An antibody against this Hpt domain-containing protein from Coriobacteriia has to cover a largely helical surface where leucine, valine and phenylalanine side chains lie among acidic, basic and neutral polar ones. The chemical problem is to bury the nonpolar groups without leaving their polar neighbours short of partners. All structures and outcomes here come from computation, and none has been measured experimentally.

Target sequence: MDEKDIAILRNANIDYEDITDRFEGNEALYLKLAELFLSDPHMANIKAAFTEGNLGEAERESHALKGVAGNLSLTSLHQLATRMNDLLKAHDEQAATALLPQLDEAYSEAIQALRAVLGK

Starting antibody Fv, numbered sequentially along each chain: VH: QVQLQQSGPRLVRPSQTLSLTCAISGDSITNKYYGWSWIRQSPSRGLEWLGRTYYYEGWKDDYAVSVKSRITVNPDTSRNQFTLQLNSVTPEDTALYYCARSEGYGIFAGVNFDYWGQGTLVTVSS VL: QSALTQPASVSGSPGQSITISCTGTSSVVIFWDFVSWYQQHPDKAPKVLLYEVSYRPSGVSSRFSGSKSGNTASLTISGLQAEDQADYHCSSLDIILGAVFGGGTKLTVL

The predicted pose of the binder on its target:
Amino acid sequence: MDEKDIAILRNANIDYEDITDRFEGNEALYLKLAELFLSDPHMANIKAAFTEGNLGEAERESHALKGVAGNLSLTSLHQLATRMNDLLKAHDEQAATALLPQLDEAYSEAIQALRAVLGK
Amino acid sequence: QVQLQQSGPRLVRPSQTLSLTCAISGDSITNKYYGWSWIRQSPSRGLEWLGRTYYYEGWKDDYAVSVKSRITVNPDTSRNQFTLQLNSVTPEDTALYYCARSEGYGIFAGVNFDYWGQGTLVTVSS
Amino acid sequence: QSALTQPASVSGSPGQSITISCTGTSSVVIFWDFVSWYQQHPDKAPKVLLYEVSYRPSGVSSRFSGSKSGNTASLTISGLQAEDQADYHCSSLDIILGAVFGGGTKLTVL
Repeated sequence: MDEKDIAILRNANIDYEDITDRFEGNEALYLKLAELFLSDPHMANIKAAFTEGNLGEAERESHALKGVAGNLSLTSLHQLATRMNDLLKAHDEQAATALLPQLDEAYSEAIQALRAVLGK
Repeated sequence: QVQLQQSGPRLVRPSQTLSLTCAISGDSITNKYYGWSWIRQSPSRGLEWLGRTYYYEGWKDDYAVSVKSRITVNPDTSRNQFTLQLNSVTPEDTALYYCARSEGYGIFAGVNFDYWGQGTLVTVSS
Repeated sequence: QSALTQPASVSGSPGQSITISCTGTSSVVIFWDFVSWYQQHPDKAPKVLLYEVSYRPSGVSSRFSGSKSGNTASLTISGLQAEDQADYHCSSLDIILGAVFGGGTKLTVL
């Protein structure tokens, strides 16, 4: 990745130093996983679960999204997915519903940054 | 409670197709939270994941590179079961075959195999 | 050779704690948080003990715990009992190979 790509990641709160540490400098591997993430279904499934009133499903999906975001160093998305998962485990439906727009925005920002870096 | 029941022949001749069936009770094969895997075990190779099928906006599959050219995992929603087909078998395909439910879908669909079939020892020999 | 390295055997006495390691090889550049542990008694299918490093499914004894440091995951069995004598397998995700398993560890309870 060049300086332009790194700036795009950092502006989206994607932790480039964590990427380097986690992937031991293998940026090609990170980018391959980032490309696969563009079609990851977990965020769409969280939204659908809230629409259907199935908060057990939302809990499972937010747990999965938390894991993916953490492994791809998507710092904002990871923090918000962690908060969502914790709220759902605690059965705090009102706070979980209130958090959903922020979670979706963090997801969209991560996707947008990754698409820009991948040229998609 | 989820149970996986295996069936199929225990002896297969070299160059033929190995075919095994795994019937699911206590869950639906279209449950989007889970994938449906085949795993085999032999003394020389240990446990070896072969492939998976899962349902999320249509059927998807993932196969291990070592068998990708020879394997198909087929879902059957009407019978709530899935099959392994492994073509062109050799004696090196002799193993104890398991079906298993795996957690997850998406790019990091995991390695959590929470329910396993009883196992089928398949011998490939003339 | 497995993508995950486990000791071939470990032993302990009843009541002791033992630890089994699982280390990624150089071909598994990143040991992901997708680590599971399985117990297998003779002539039985494997049974999941832990997933995602340290999460214990319902019905699994709290004597089984897991941790990870760097590219090495560990399964710890506290209060060792005779029925813990079995083979133990770790698994993880390799982006190229898919799901991968360690070679297994035979635990002997003396």

In the starting model, heavy-chain I107 and F108 in CDR-H3, with light-chain W32 and I95, cover nonpolar target residues including L33, L36, F37 and V68. Heavy-chain Y33 and Y105 lie near target E61, and light-chain E52 and Y55 meet target H63. Each mutant is compared with the parent sequence, meaning the best design up to that point.

Replacing I with D at light-chain position 96, in CDR-L3, improves predicted binding. The isoleucine has no consistent partner, whereas the aspartate forms a salt bridge with target K32. Charge pairing is the likely benefit, although the pose also shifts and other contacts change, including a new hydrogen bond from light-chain D33 to target N71. This mutant becomes the parent sequence.

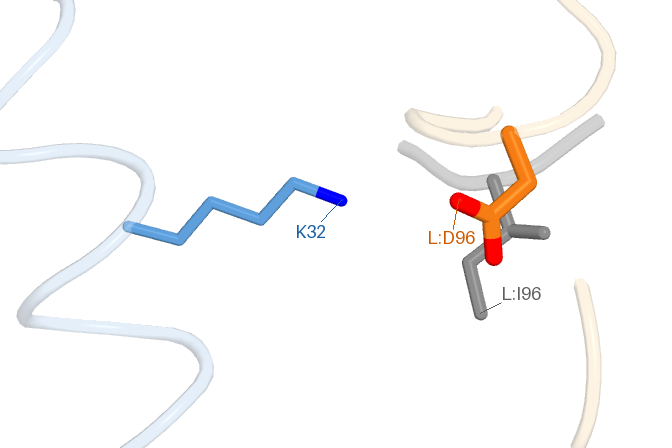
I to D at light-chain position 96 beside target K32, with the old side chain gray, the new one orange and target residues blue. Throughout, dashed lines are the polar contacts of just the one model drawn; the discussion ignores those that don't recur across predictions.

With Y to S at heavy-chain position 105, in CDR-H3, predicted binding is essentially unchanged. The tyrosine hydrogen-bonds to target S39 and rests against P41, while the serine only grazes target P41 and H42. Either the ring contributes little or a new hydrogen bond from light-chain Y55 to target E59 offsets its loss. The parent sequence keeps tyrosine.

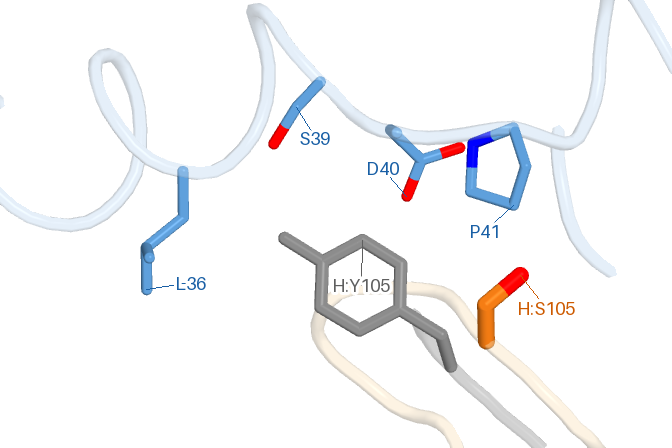
Y to S at heavy-chain position 105, with target L36, S39, D40 and P41.

The mutant with Y to E at heavy-chain position 33, in CDR-H1, ranks far lower. The tyrosine lies against target N45, E57 and E61, but with glutamate the complex cannot be modelled reliably. A carboxylate beside the target's glutamates probably brings repulsion as well as removing the ring's packing.

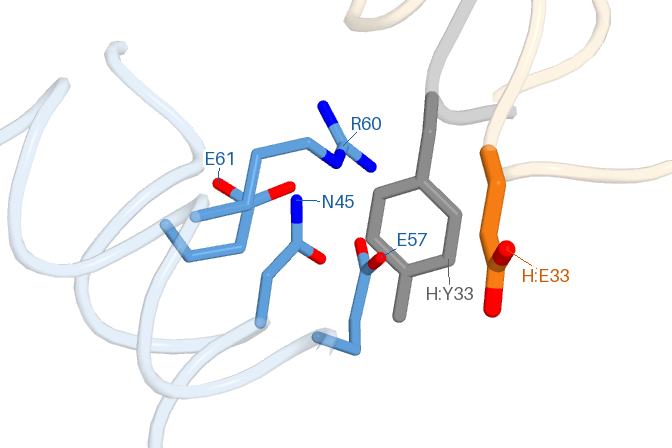
Y to E at heavy-chain position 33, with target N45, E57, R60 and E61.

Changing D to Q at light-chain position 33, in CDR-L1, decreases predicted affinity. The aspartate touches and hydrogen-bonds to target N71, and the mutant has no dependable placement to compare. Glutamine can also form hydrogen bonds, so the shorter reach or the charge of aspartate may be what matters.

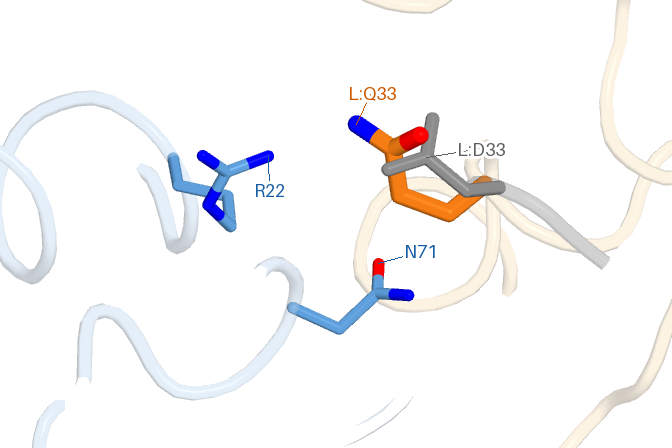
D to Q at light-chain position 33, with target R22 and N71.

I to Y at light-chain position 95, in CDR-L3, scores about level with the parent sequence. The isoleucine contacts target L29, K32 and L33, and the tyrosine extends this to L36. However, the salt bridge between light-chain D96 and target K32 disappears, so gain and loss may cancel. The replacement is not carried forward.

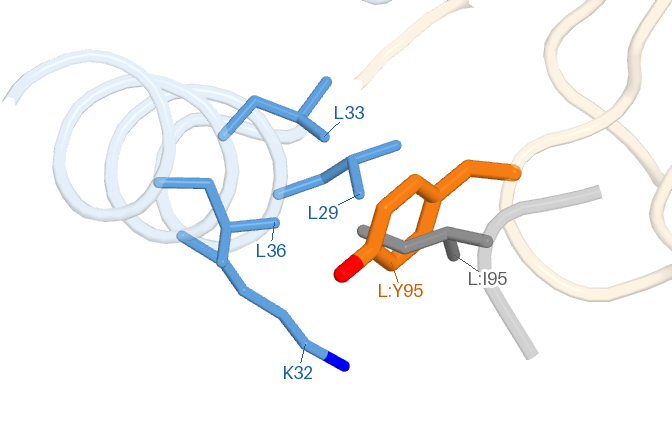
I to Y at light-chain position 95, with target L29, K32, L33 and L36.

G to A at heavy-chain position 106, in CDR-H3, sharply reduces predicted binding. The glycine skims target D40, P41 and H42, and the alanine mutant finds no convincing binding arrangement. There may be no room for even a methyl group, or the loop may need a backbone shape that glycine adopts more easily.

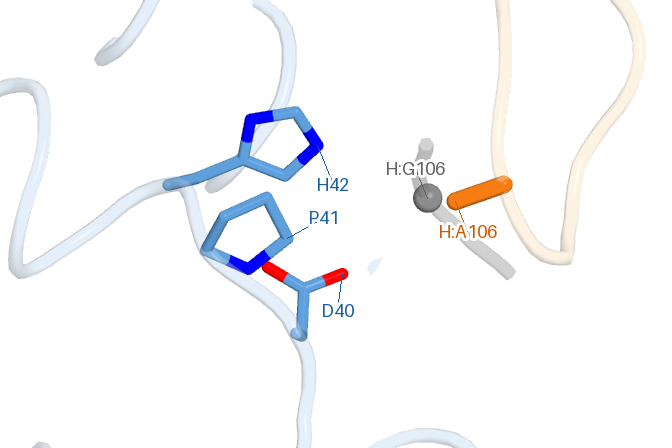
G to A at heavy-chain position 106, with target D40, P41 and H42.

With F to Y at light-chain position 34, in CDR-L1, predicted affinity increases. The phenylalanine sits against target G67, whereas the tyrosine hydrogen-bonds to the backbone of target G67 and V68. A glycine leaves the helix backbone relatively exposed, which plausibly gives the added hydroxyl access. The replacement joins light-chain D96 in the parent sequence.

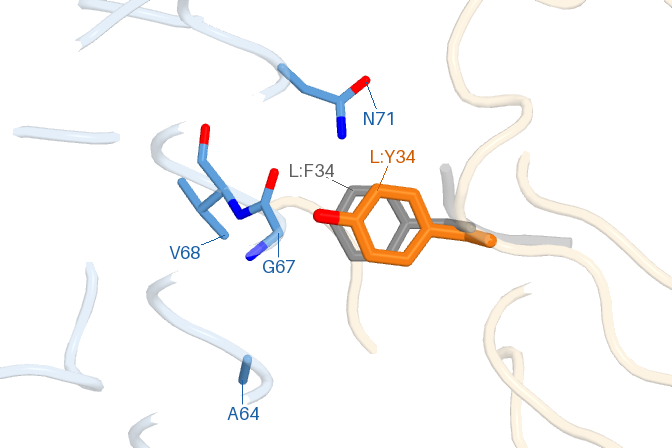
F to Y at light-chain position 34, with target A64, G67, V68 and N71.

The mutant carrying I to N at light-chain position 30, also in CDR-L1, scores far below the parent sequence. The isoleucine nestles against target F23 and L29, while the asparagine holds no lasting contact, probably because an amide suits this nonpolar patch poorly. Heavy-chain contacts rearrange too: I107 loses target D40, and E103 gains a salt bridge with target R60 that does not make up the difference.

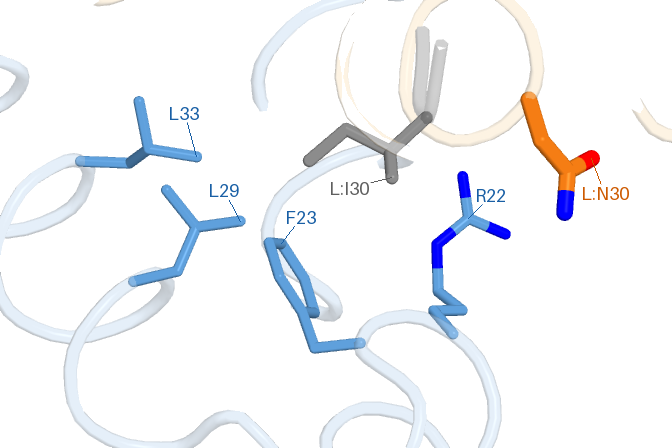
I to N at light-chain position 30, with target R22, F23, L29 and L33.

Y to W at heavy-chain position 105 reduces predicted binding. Tryptophan keeps the contact with target P41 but lacks the tyrosine's hydrogen bond to S39. Heavy-chain Y34 also loses its hydrogen bond to target R60, and heavy-chain I107 its packing against target D40. Since serine is tolerated here, disturbance by the larger ring is a likelier cause than the missing bond to S39.

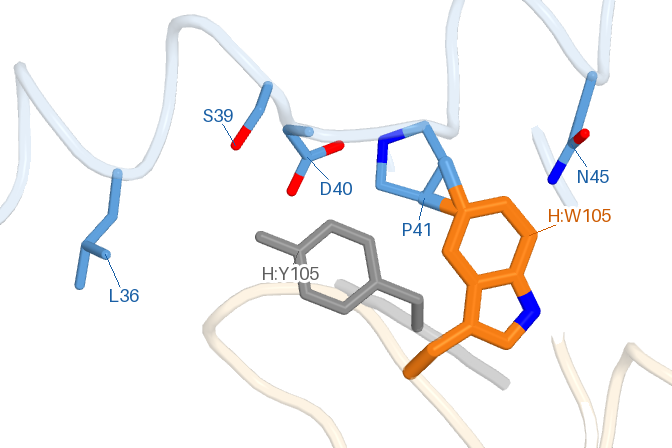
Y to W at heavy-chain position 105, with target L36, S39, D40, P41 and N45.

After the replacement of G with Y at heavy-chain position 106, the design ranks much lower. The glycine's light contact with target D40, P41 and H42 gives way to an uncertain placement of the antibody. As with alanine, this suggests that the space or the loop geometry disfavors a side chain.

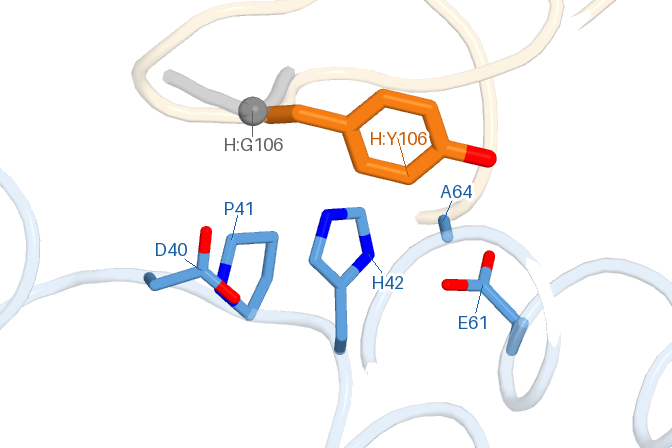
G to Y at heavy-chain position 106, with target D40, P41, H42, E61 and A64.

Y to K at heavy-chain position 34, in CDR-H1, greatly decreases predicted affinity. The tyrosine lies along target R60 and hydrogen-bonds to it. Lysine instead brings a positive charge close to that arginine, presumably turning a favorable contact into a repulsive one.

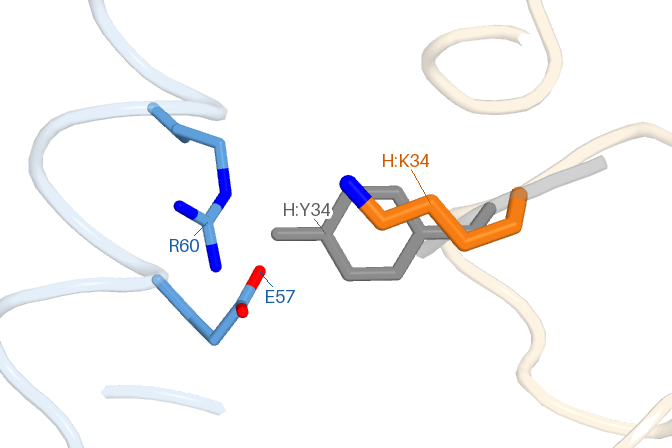
Y to K at heavy-chain position 34, with target E57 and R60.

Y to A at heavy-chain position 34 scores below the parent sequence. Alanine gives up the interactions with target R60 and finds no other stable partner, and CDR-H3 contacts with target S39 and D40 are lost as well. The penalty is smaller than for lysine, consistent with one cost for removing the tyrosine and another for adding a like charge.

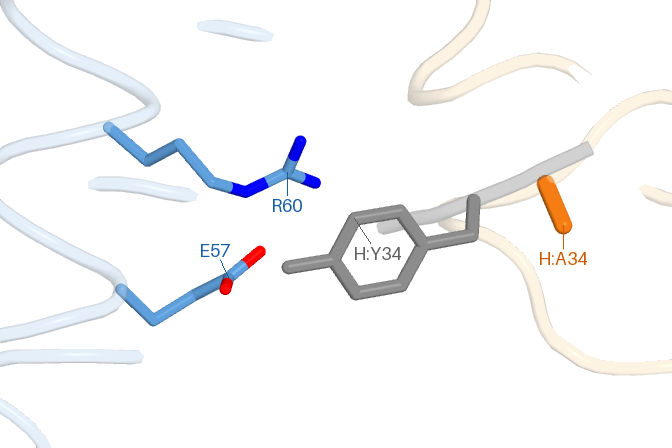
Y to A at heavy-chain position 34, with target E57 and R60.

With F to Y at heavy-chain position 108, in CDR-H3, predicted binding is strongly reduced. The phenylalanine fits against target V68 and N71, whereas the mutant yields no trustworthy complex. The extra hydroxyl may clash or be buried without a partner, unlike the one added at light-chain position 34.

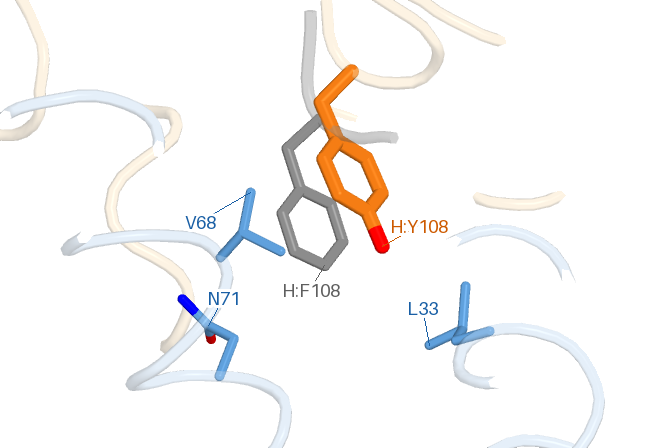
F to Y at heavy-chain position 108, laid onto the parent sequence's pose, with target L33, V68 and N71.

The mutant with Y to R at light-chain position 55, in CDR-L2, ranks higher. The tyrosine leans on target H63, while the long, flexible arginine hydrogen-bonds to it. Elsewhere, heavy-chain Y33 and Y56 gain hydrogen bonds to target E57 and N45, respectively, as heavy-chain Y34 and Y105 lose theirs to target R60 and S39. The benefit may therefore reflect both the local bond and a wider adjustment. The parent sequence takes on this replacement.

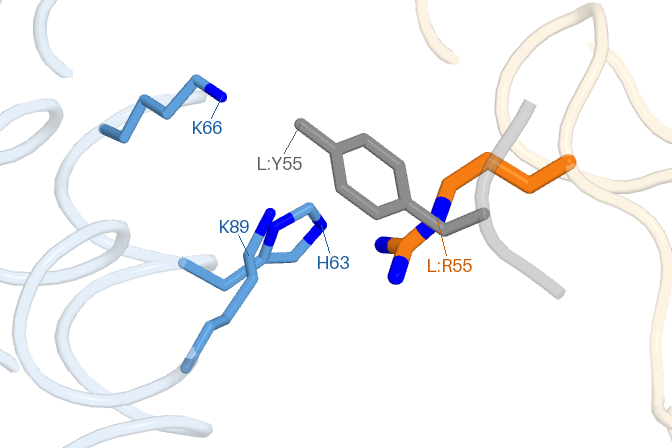
Y to R at light-chain position 55, with target H63, K66 and K89.

In this new background, Y to S at heavy-chain position 105 leaves predicted affinity about the same. The tyrosine now touches target P41, H42 and E61 and hydrogen-bonds to N45 and E61, while serine retains only P41. A new backbone hydrogen bond from heavy-chain I107 to target D40 may compensate, but the contacts do not fully explain the tolerance. The parent sequence stays as it is.

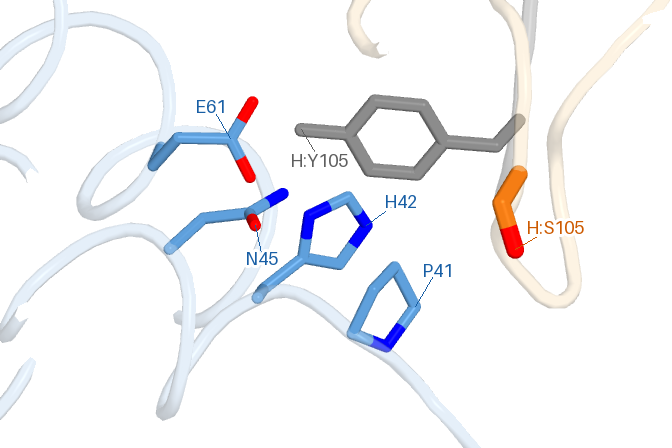
Y to S at heavy-chain position 105, with target P41, H42, N45 and E61.

The best design of the series combines three light-chain replacements: I to D at position 96, F to Y at position 34 and Y to R at position 55. It ranks far higher than the starting design, and its interface is predicted with moderate confidence.

Final sequence: VH: QVQLQQSGPRLVRPSQTLSLTCAISGDSITNKYYGWSWIRQSPSRGLEWLGRTYYYEGWKDDYAVSVKSRITVNPDTSRNQFTLQLNSVTPEDTALYYCARSEGYGIFAGVNFDYWGQGTLVTVSS VL: QSALTQPASVSGSPGQSITISCTGTSSVVIFWDYVSWYQQHPDKAPKVLLYEVSRRPSGVSSRFSGSKSGNTASLTISGLQAEDQADYHCSSLDIDLGAVFGGGTKLTVL

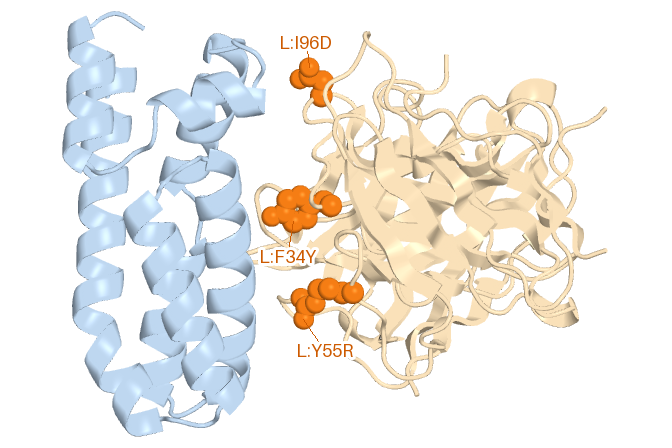
The whole final complex, with the target pale blue, the binder pale orange and side chains that differ from the start as orange spheres.

Against this target, the predictions favor nonpolar contacts combined with well-matched polar ones. On the nonpolar side, they favor phenylalanine at heavy-chain position 108, against target V68, and isoleucine over asparagine at light-chain position 30. Heavy-chain I107, which is not varied, and light-chain I95 cover the target patch of L29, L33, L36 and F37. The preferred light-chain polar residues are D96 for target K32, D33 for target N71, Y34 for the target backbone at G67 and R55 for target H63. Heavy-chain positions 33 and 34 do best with tyrosines near target E57, R60 and E61, and heavy-chain position 106 with glycine. Heavy-chain position 105 accepts either tyrosine or serine despite their different contacts.

The predictions disfavor placing like charges beside the target's glutamates or R60. They also argue against enlarging the tested CDR-H3 residues, whether with tryptophan at heavy-chain position 105, a side chain at 106 or a hydroxyl at 108.